# Mutating a nanobody against a DUF421 protein

The starting design is a 119-residue nanobody that sits mainly against the β-strands of a DUF421 domain-containing protein from a Clostridiaceae bacterium. All structures and outcomes here come from computation, and none from measurement. Numbering is sequential along each chain, without an antibody scheme.

Target: MNLERDVDRWVLQELVTYYFGLGSENMEFNVSTDHCGNLTIHASGKIPFIDELPLDELRRSLNNGRAAEVELYYGQLAEVQQGEVNLQLLGDLIDWGKVTIANDVLYISVFRNNNL

Starting nanobody: EVQLVESGGGVVQPGGSLRLSCAASGSTLGLVLMAWYRQAPGKQRELVALIYSDGLTHSADSVKGRFTISRVNAKDTVYLQMNSLRPEDTALYYCYMDTMRGGIDREYWGQGTLVTVSS

Structure prediction before any mutation:
Amino acid sequence: MNLERDVDRWVLQELVTYYFGLGSENMEFNVSTDHCGNLTIHASGKIPFIDELPLDELRRSLNNGRAAEVELYYGQLAEVQQGEVNLQLLGDLIDWGKVTIANDVLYISVFRNNNL
Amino acid sequence: EVQLVESGGGVVQPGGSLRLSCAASGSTLGLVLMAWYRQAPGKQRELVALIYSDGLTHSADSVKGRFTISRVNAKDTVYLQMNSLRPEDTALYYCYMDTMRGGIDREYWGQGTLVTVSS
């Protein structure tokens, strides 16, 4: 139980770090859990160089498949990465991610199944 | 297979209102979001508003405060309420739906409904 809440916080942390790393100036994050404990985060933000964003890589990273072993060792991995975005790590913690671009706004939604 | 059917387009004077409807036929299992896009002649298609399956919405800056997207789950229908219409809102409006099933992302587009704002 507490590990799943820690992982939920880590997912949000990586996503926030990603948007800051892109230089986003107007960010919104909506974090919710359903009655089964499943996590959904909807992120949006204006990105100053959105045409240079590697969309294919981002989509692949967010949909590479969840890795349970990464969840156990996340603290060690995050400590080494200290403040840097790790899209592979983020992707390992979620079941899927959806990326939508509209004008200069990057929308990312991530889902993590915590069905208890 | 999902099909999207838009309706509600038409000709309206500046300052007027229209309500667009989009009905999804077929299974909406795995729904991620529904949205309205628009394309004016000679311009690129742009997002107008989106609504996630959990009800969270976003609108483009150009329509914030004037357009409202909503959805009725029981009907598999999304609406766009368009108020205070301006000539620059003239465009072909497309319904959009995205689903994720078994890790497979599928996108669906409607045929479009024309909105003309002119005096």

In the binder's CDR2, Y52, D54 and L56 gather around target H42, with hydrogen bonds from D54 to that histidine and from Y52 to target S109. Binder L47, L50 and H58 rest against target Y107, while framework D61 pairs with target K46. In CDR3, binder D98, D105 and E107 form salt bridges with target K98, and binder M100 joins V32 of CDR1 against target W96.

Each round mutates the baseline, the best design so far.

## Round 1: M100V

True or false: with M100V, the binder no longer binds as well as the baseline? True, it is predicted to bind less well. Valine is shorter and less flexible than methionine, but both touch target W96, so the contacts do not explain the loss.

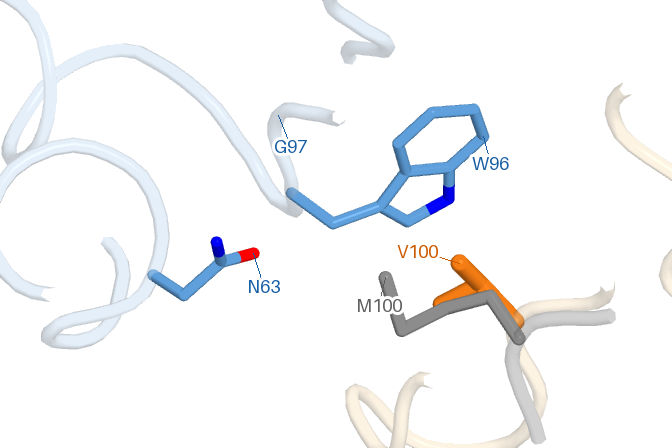
M100V near target N63, W96 and G97, with the old side chain gray, the new one orange and target residues blue. Throughout, dashed lines are the polar contacts of just the one model drawn; the text goes by what most predictions agree on, which may be fewer bonds.

## Round 2: L56F

What is the net effect of L56F on binding? Essentially none is predicted. Phenylalanine meets target N30 and H42 just as leucine does, suggesting that either hydrophobic shape serves. Binder L33 gains contact with target K98, while binder Y52 loses its hydrogen bond to target S109. The baseline stays.

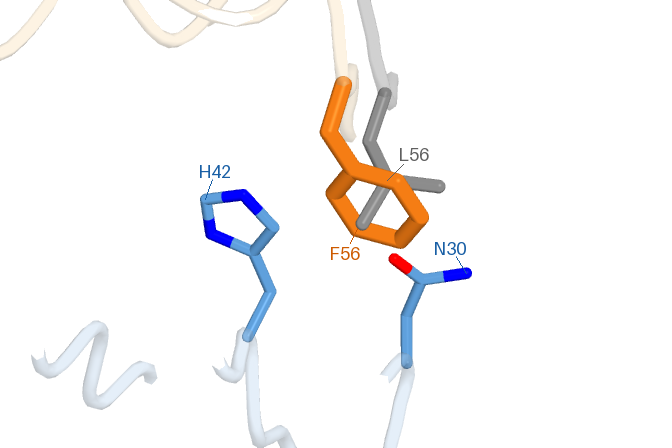
L56F beside target N30 and H42.

## Round 3: L33G, L50A, Y52F and D105N

Do L33G, L50A, Y52F and D105N together favour or disfavour binding? They are predicted to disfavour it strongly, and no reliable pose emerges. The set trims side chains near target T100 and Y107, removes the hydroxyl bonded to target S109, and neutralises a partner of target K98. No single mutation can be blamed.

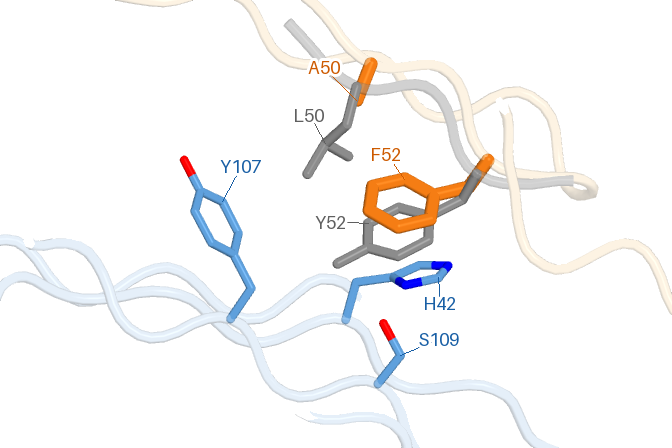
Y52F and L50A with target H42, Y107 and S109.

## Round 4: D98V

Would D98V count as an affinity-maturing change? No, predicted affinity erodes sharply. The binder's aspartate lies against target K98 and pairs with its charge, whereas the valine variant cannot be placed with confidence. A branched, nonpolar side chain may fit poorly here, though this round cannot separate shape from charge.

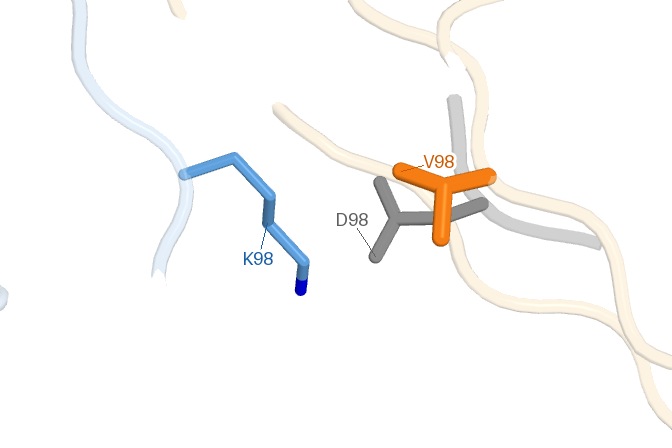
Binder D98V beside target K98.

## Round 5: D54R

As we choose which designs to keep, should D54R bind worse than the baseline? Yes, far worse in the prediction. Aspartate hydrogen-bonds to target H42, but arginine leaves it and only grazes target S32, T33 and D34. Binder Y52 also loses packing against target S109. A long, positive side chain seems a poor replacement for the histidine's short hydrogen-bond partner.

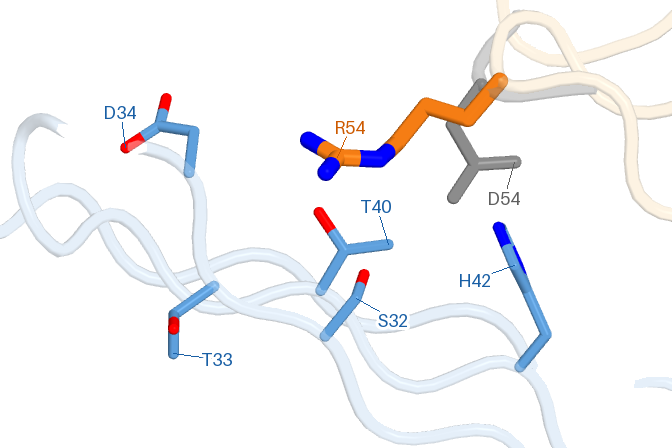
D54R among target S32, T33, D34, T40 and H42.

## Round 6: D98G

Might D98G be expected to bind more poorly? No, it is predicted to bind better, and it becomes the baseline.

Glycine gives up the salt bridge and hardly reaches target K98. Binder M100 and D105 now lie against that lysine, and D105 gains a salt bridge to R59 on a target helix. These gains come despite the loss of binder Y52's contacts with target S109 and binder D61's bridge to target K46. Since valine fares so badly here, the likely benefit is room or backbone freedom that lets CDR3 settle differently.

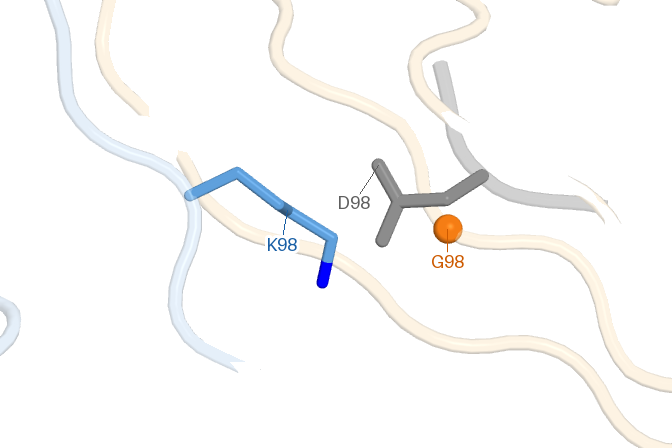
Binder D98G beside target K98.

## Round 7: Y52F

True or false: Y52F weakens binding? False, it is predicted to bind about as well. Either ring rests against target H42, and this baseline already lacks the hydrogen bond to target S109, so the hydroxyl appears dispensable. Binder D105 loses packing against target K98. Tyrosine stays.

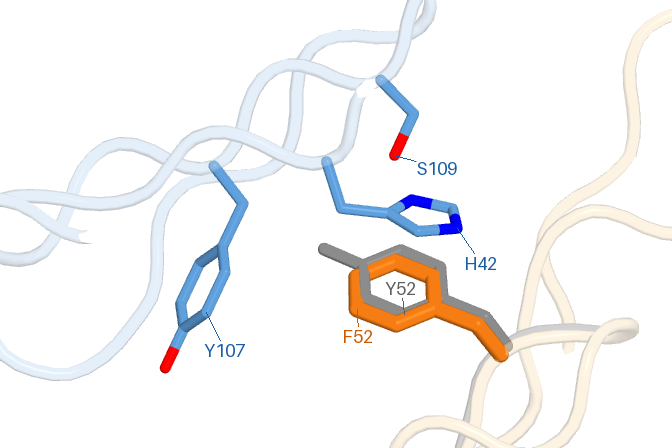
Y52F with target H42, Y107 and S109.

## Round 8: L29E, L31R, G98D and M100I

What is the net effect of combining L29E, L31R, G98D and M100I? A large predicted loss. Binder positions 29 and 31 make no lasting contact before or after, and isoleucine keeps methionine's contacts with target W96 and K98.

The restored aspartate bridges to target K98, and binder Y52 regains target S109, but binder D105 loses its bridge to target R59 and its packing against the lysine. This resembles round 6 in reverse, although G98D is not isolated as the cause.

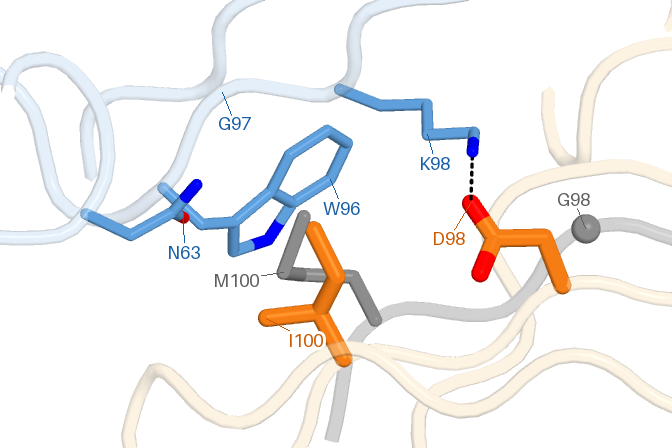
M100I and G98D near target N63, W96, G97 and K98.

## Round 9: D54H

Does D54H favour or disfavour binding? It strongly disfavours it in the model. The binder adopts a different pose, with the new histidine hydrogen-bonded to the backbone of target Y18 and lying against target Y18, G21 and V85. These contacts apparently cannot replace the arrangement in which aspartate holds target H42.

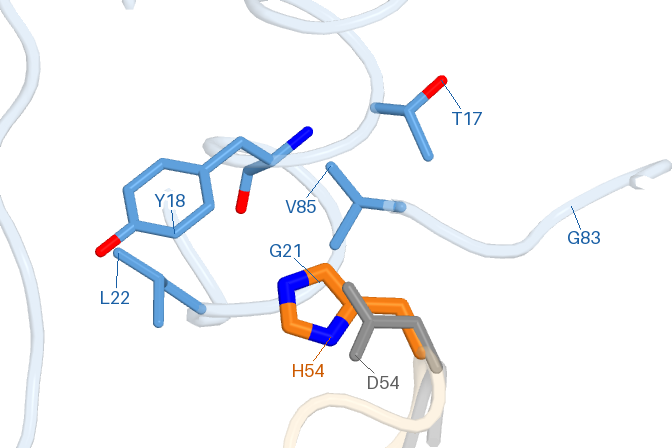
D54H near target Y18, G21 and V85, with the old binder laid onto the new pose.

## Round 10: L33R, M100F, G103S and D105P

Would L33R, M100F, G103S and D105P together mature affinity? No, predicted affinity falls steeply, leaving no dependable pose. Arginine puts positive charge where leucine touches target K98, and proline removes the acid linking target R59 and K98. Phenylalanine adds bulk by target W96, as serine does by target N63. Any of these could contribute.

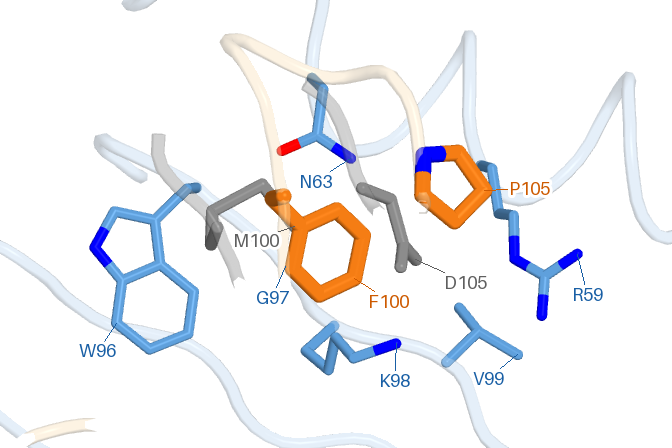
M100F and D105P near target R59, N63, W96 and K98, with the variant laid onto the earlier pose.

## Round 11: Y52E, D54E, G98D and D105E

Should a variant carrying Y52E, D54E, G98D and D105E bind worse than the baseline? Yes, it is expected to be far worse, and its placement is uncertain. It removes the ring beside target H42, lengthens the acids serving target H42, R59 and K98, and undoes the glycine. Their separate effects are unknown, but extra negative charge seems insufficient without the proper geometry.

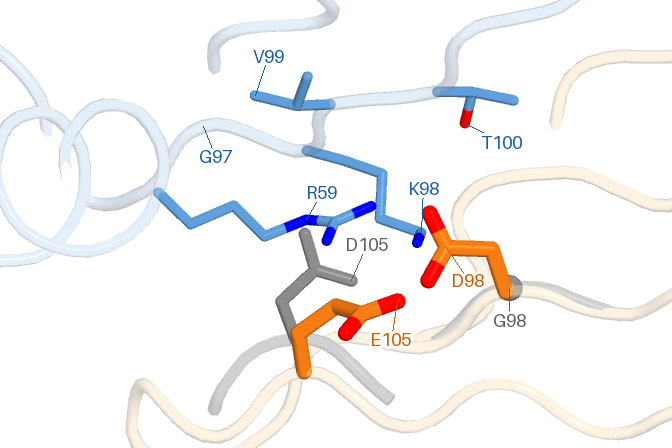
D105E and G98D near target R59, K98 and V99, with the variant laid onto the earlier pose.

## Round 12: M100F

Might M100F alone bind more poorly? Yes, poorer binding is expected. Methionine touches target W96 and K98, while phenylalanine keeps the tryptophan but trades the lysine for target N63. The rigid ring may be too bulky to settle against both original partners.

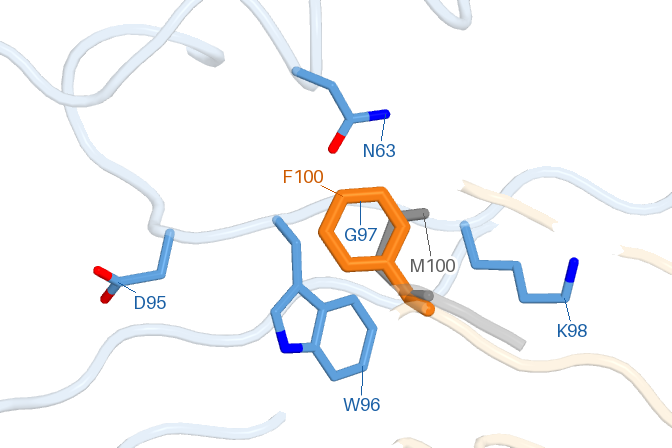
M100F near target N63, W96 and K98.

## Round 13: M100V

True or false: M100V weakens binding to the target in the present baseline? False, it is predicted to bind better, and it is carried forward. Valine keeps the contacts with target W96 and K98, while binder Y96 gains packing and a hydrogen bond with target T100.

The same mutation loses ground in round 1, and the two backgrounds differ only by D98G. Perhaps the compact valine helps only once glycine lets the loop rearrange.

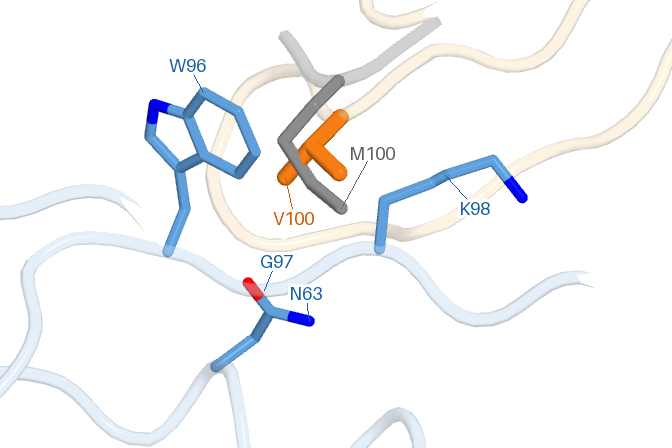
M100V near target N63, W96, G97 and K98.

## Round 14: G103I

What does G103I do to binding overall? It brings a large predicted loss. Isoleucine presses against target N63, which glycine only brushes, but the pose shifts. Binder L33 loses target K98, and binder Y96 loses its hold on target T100. The added bulk probably displaces more useful contacts.

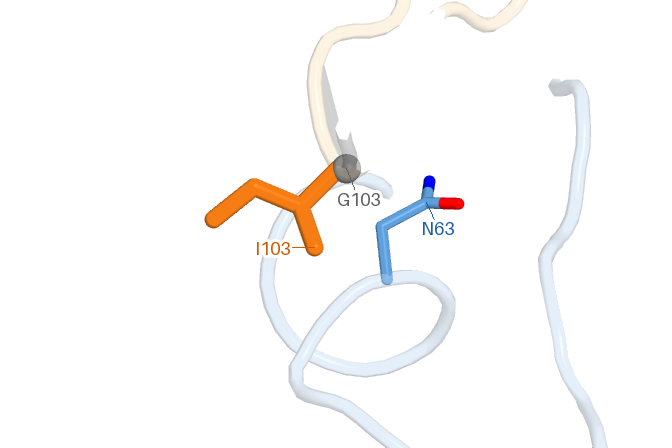
G103I beside target N63.

## Round 15: R101V

Does R101V favour or disfavour binding? It is predicted to do neither. At this CDR3 position, neither arginine nor valine touches the target consistently, which may explain why removing a charge matters so little. The baseline is unchanged.

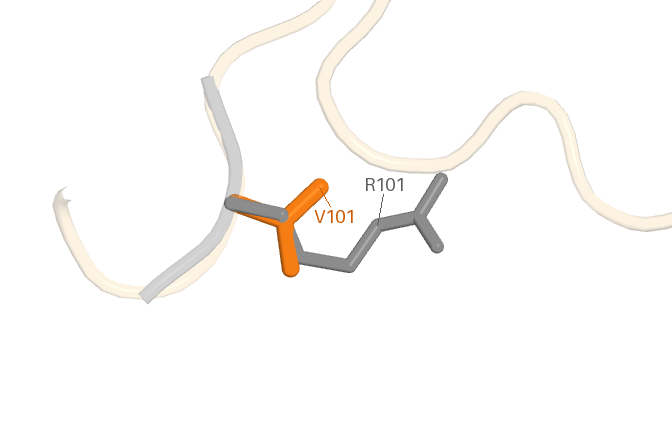
R101V, with no target residue close enough to draw.

## Round 16: D54Y

Would D54Y be an affinity-maturing change? No, computed affinity drops heavily, and no trustworthy pose is found. A large aromatic ring replaces the acid bonded to target H42. Together with arginine and histidine, this suggests that the site depends on aspartate's small size, its charge, or both.

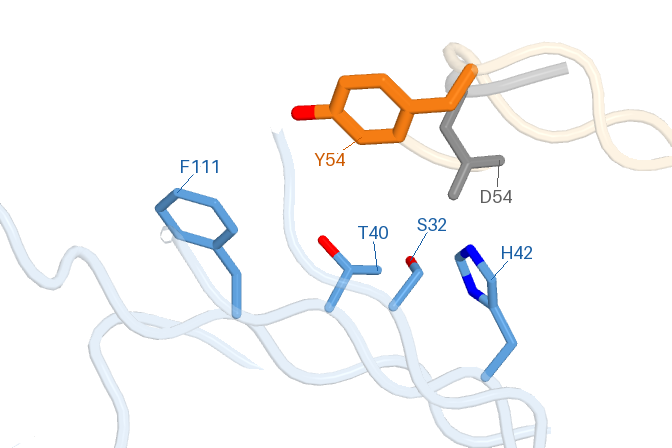
D54Y near target S32, T40, H42 and F111, with the variant laid onto the earlier pose.

## Round 17: L29E, L31I, R101V and E107D

In deciding what to keep, should we expect L29E, L31I, R101V and E107D together to bind worse? No, they are predicted to bind better, and all are kept. Binder positions 29, 31 and 101 make no sustained contact before or after.

Binder E107 by now pairs only with target R59, whereas the shorter aspartate bridges both target R59 and K98. That is a plausible source of the gain, but E107D is never tested alone.

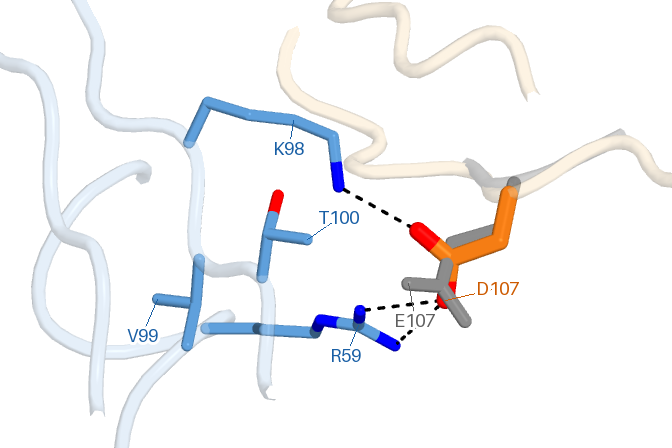
E107D with target R59, K98, V99 and T100.

## The resulting design

The best design carries L29E, L31I, D98G, M100V, R101V and E107D. It is predicted to bind far better than the start, with a confidently modelled interface.

Its sequence: EVQLVESGGGVVQPGGSLRLSCAASGSTEGIVLMAWYRQAPGKQRELVALIYSDGLTHSADSVKGRFTISRVNAKDTVYLQMNSLRPEDTALYYCYMGTVVGGIDRDYWGQGTLVTVSS

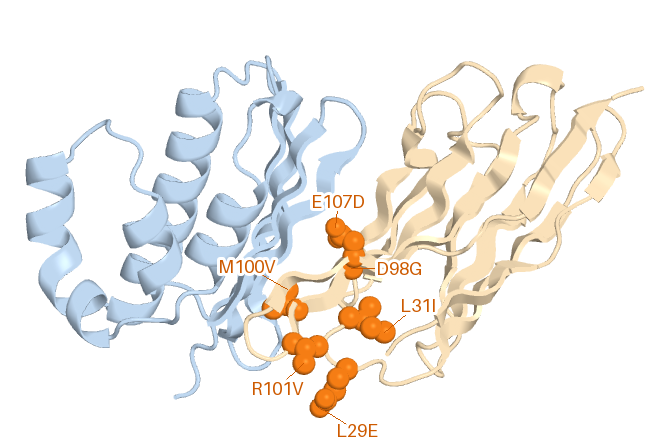
The whole complex, with the target pale blue, the binder pale orange and side chains differing from the start as orange spheres.

## What this target wants

The predictions favour short acids at binder positions 105 and 107, both bridging target R59 and K98, although neither is tested in isolation. They favour glycine at binder 98 and, with it, compact valine at binder 100 against target W96 and K98. Binder V32 and L33 add hydrophobic contact there, and binder Y96 hydrogen-bonds to target K98 and T100.

Around target H42, they favour aspartate at binder 54, flanked by tyrosine or phenylalanine at 52 and leucine or phenylalanine at 56. Binder L47 and L50 cover target Y107, and binder Y37 meets target A102.

The changes they discourage in the binder are larger side chains at 54, valine at 98, phenylalanine at 100 and isoleucine in place of G103. A new contact or salt bridge appears worthwhile only when the rest of the interface can stay well seated around it.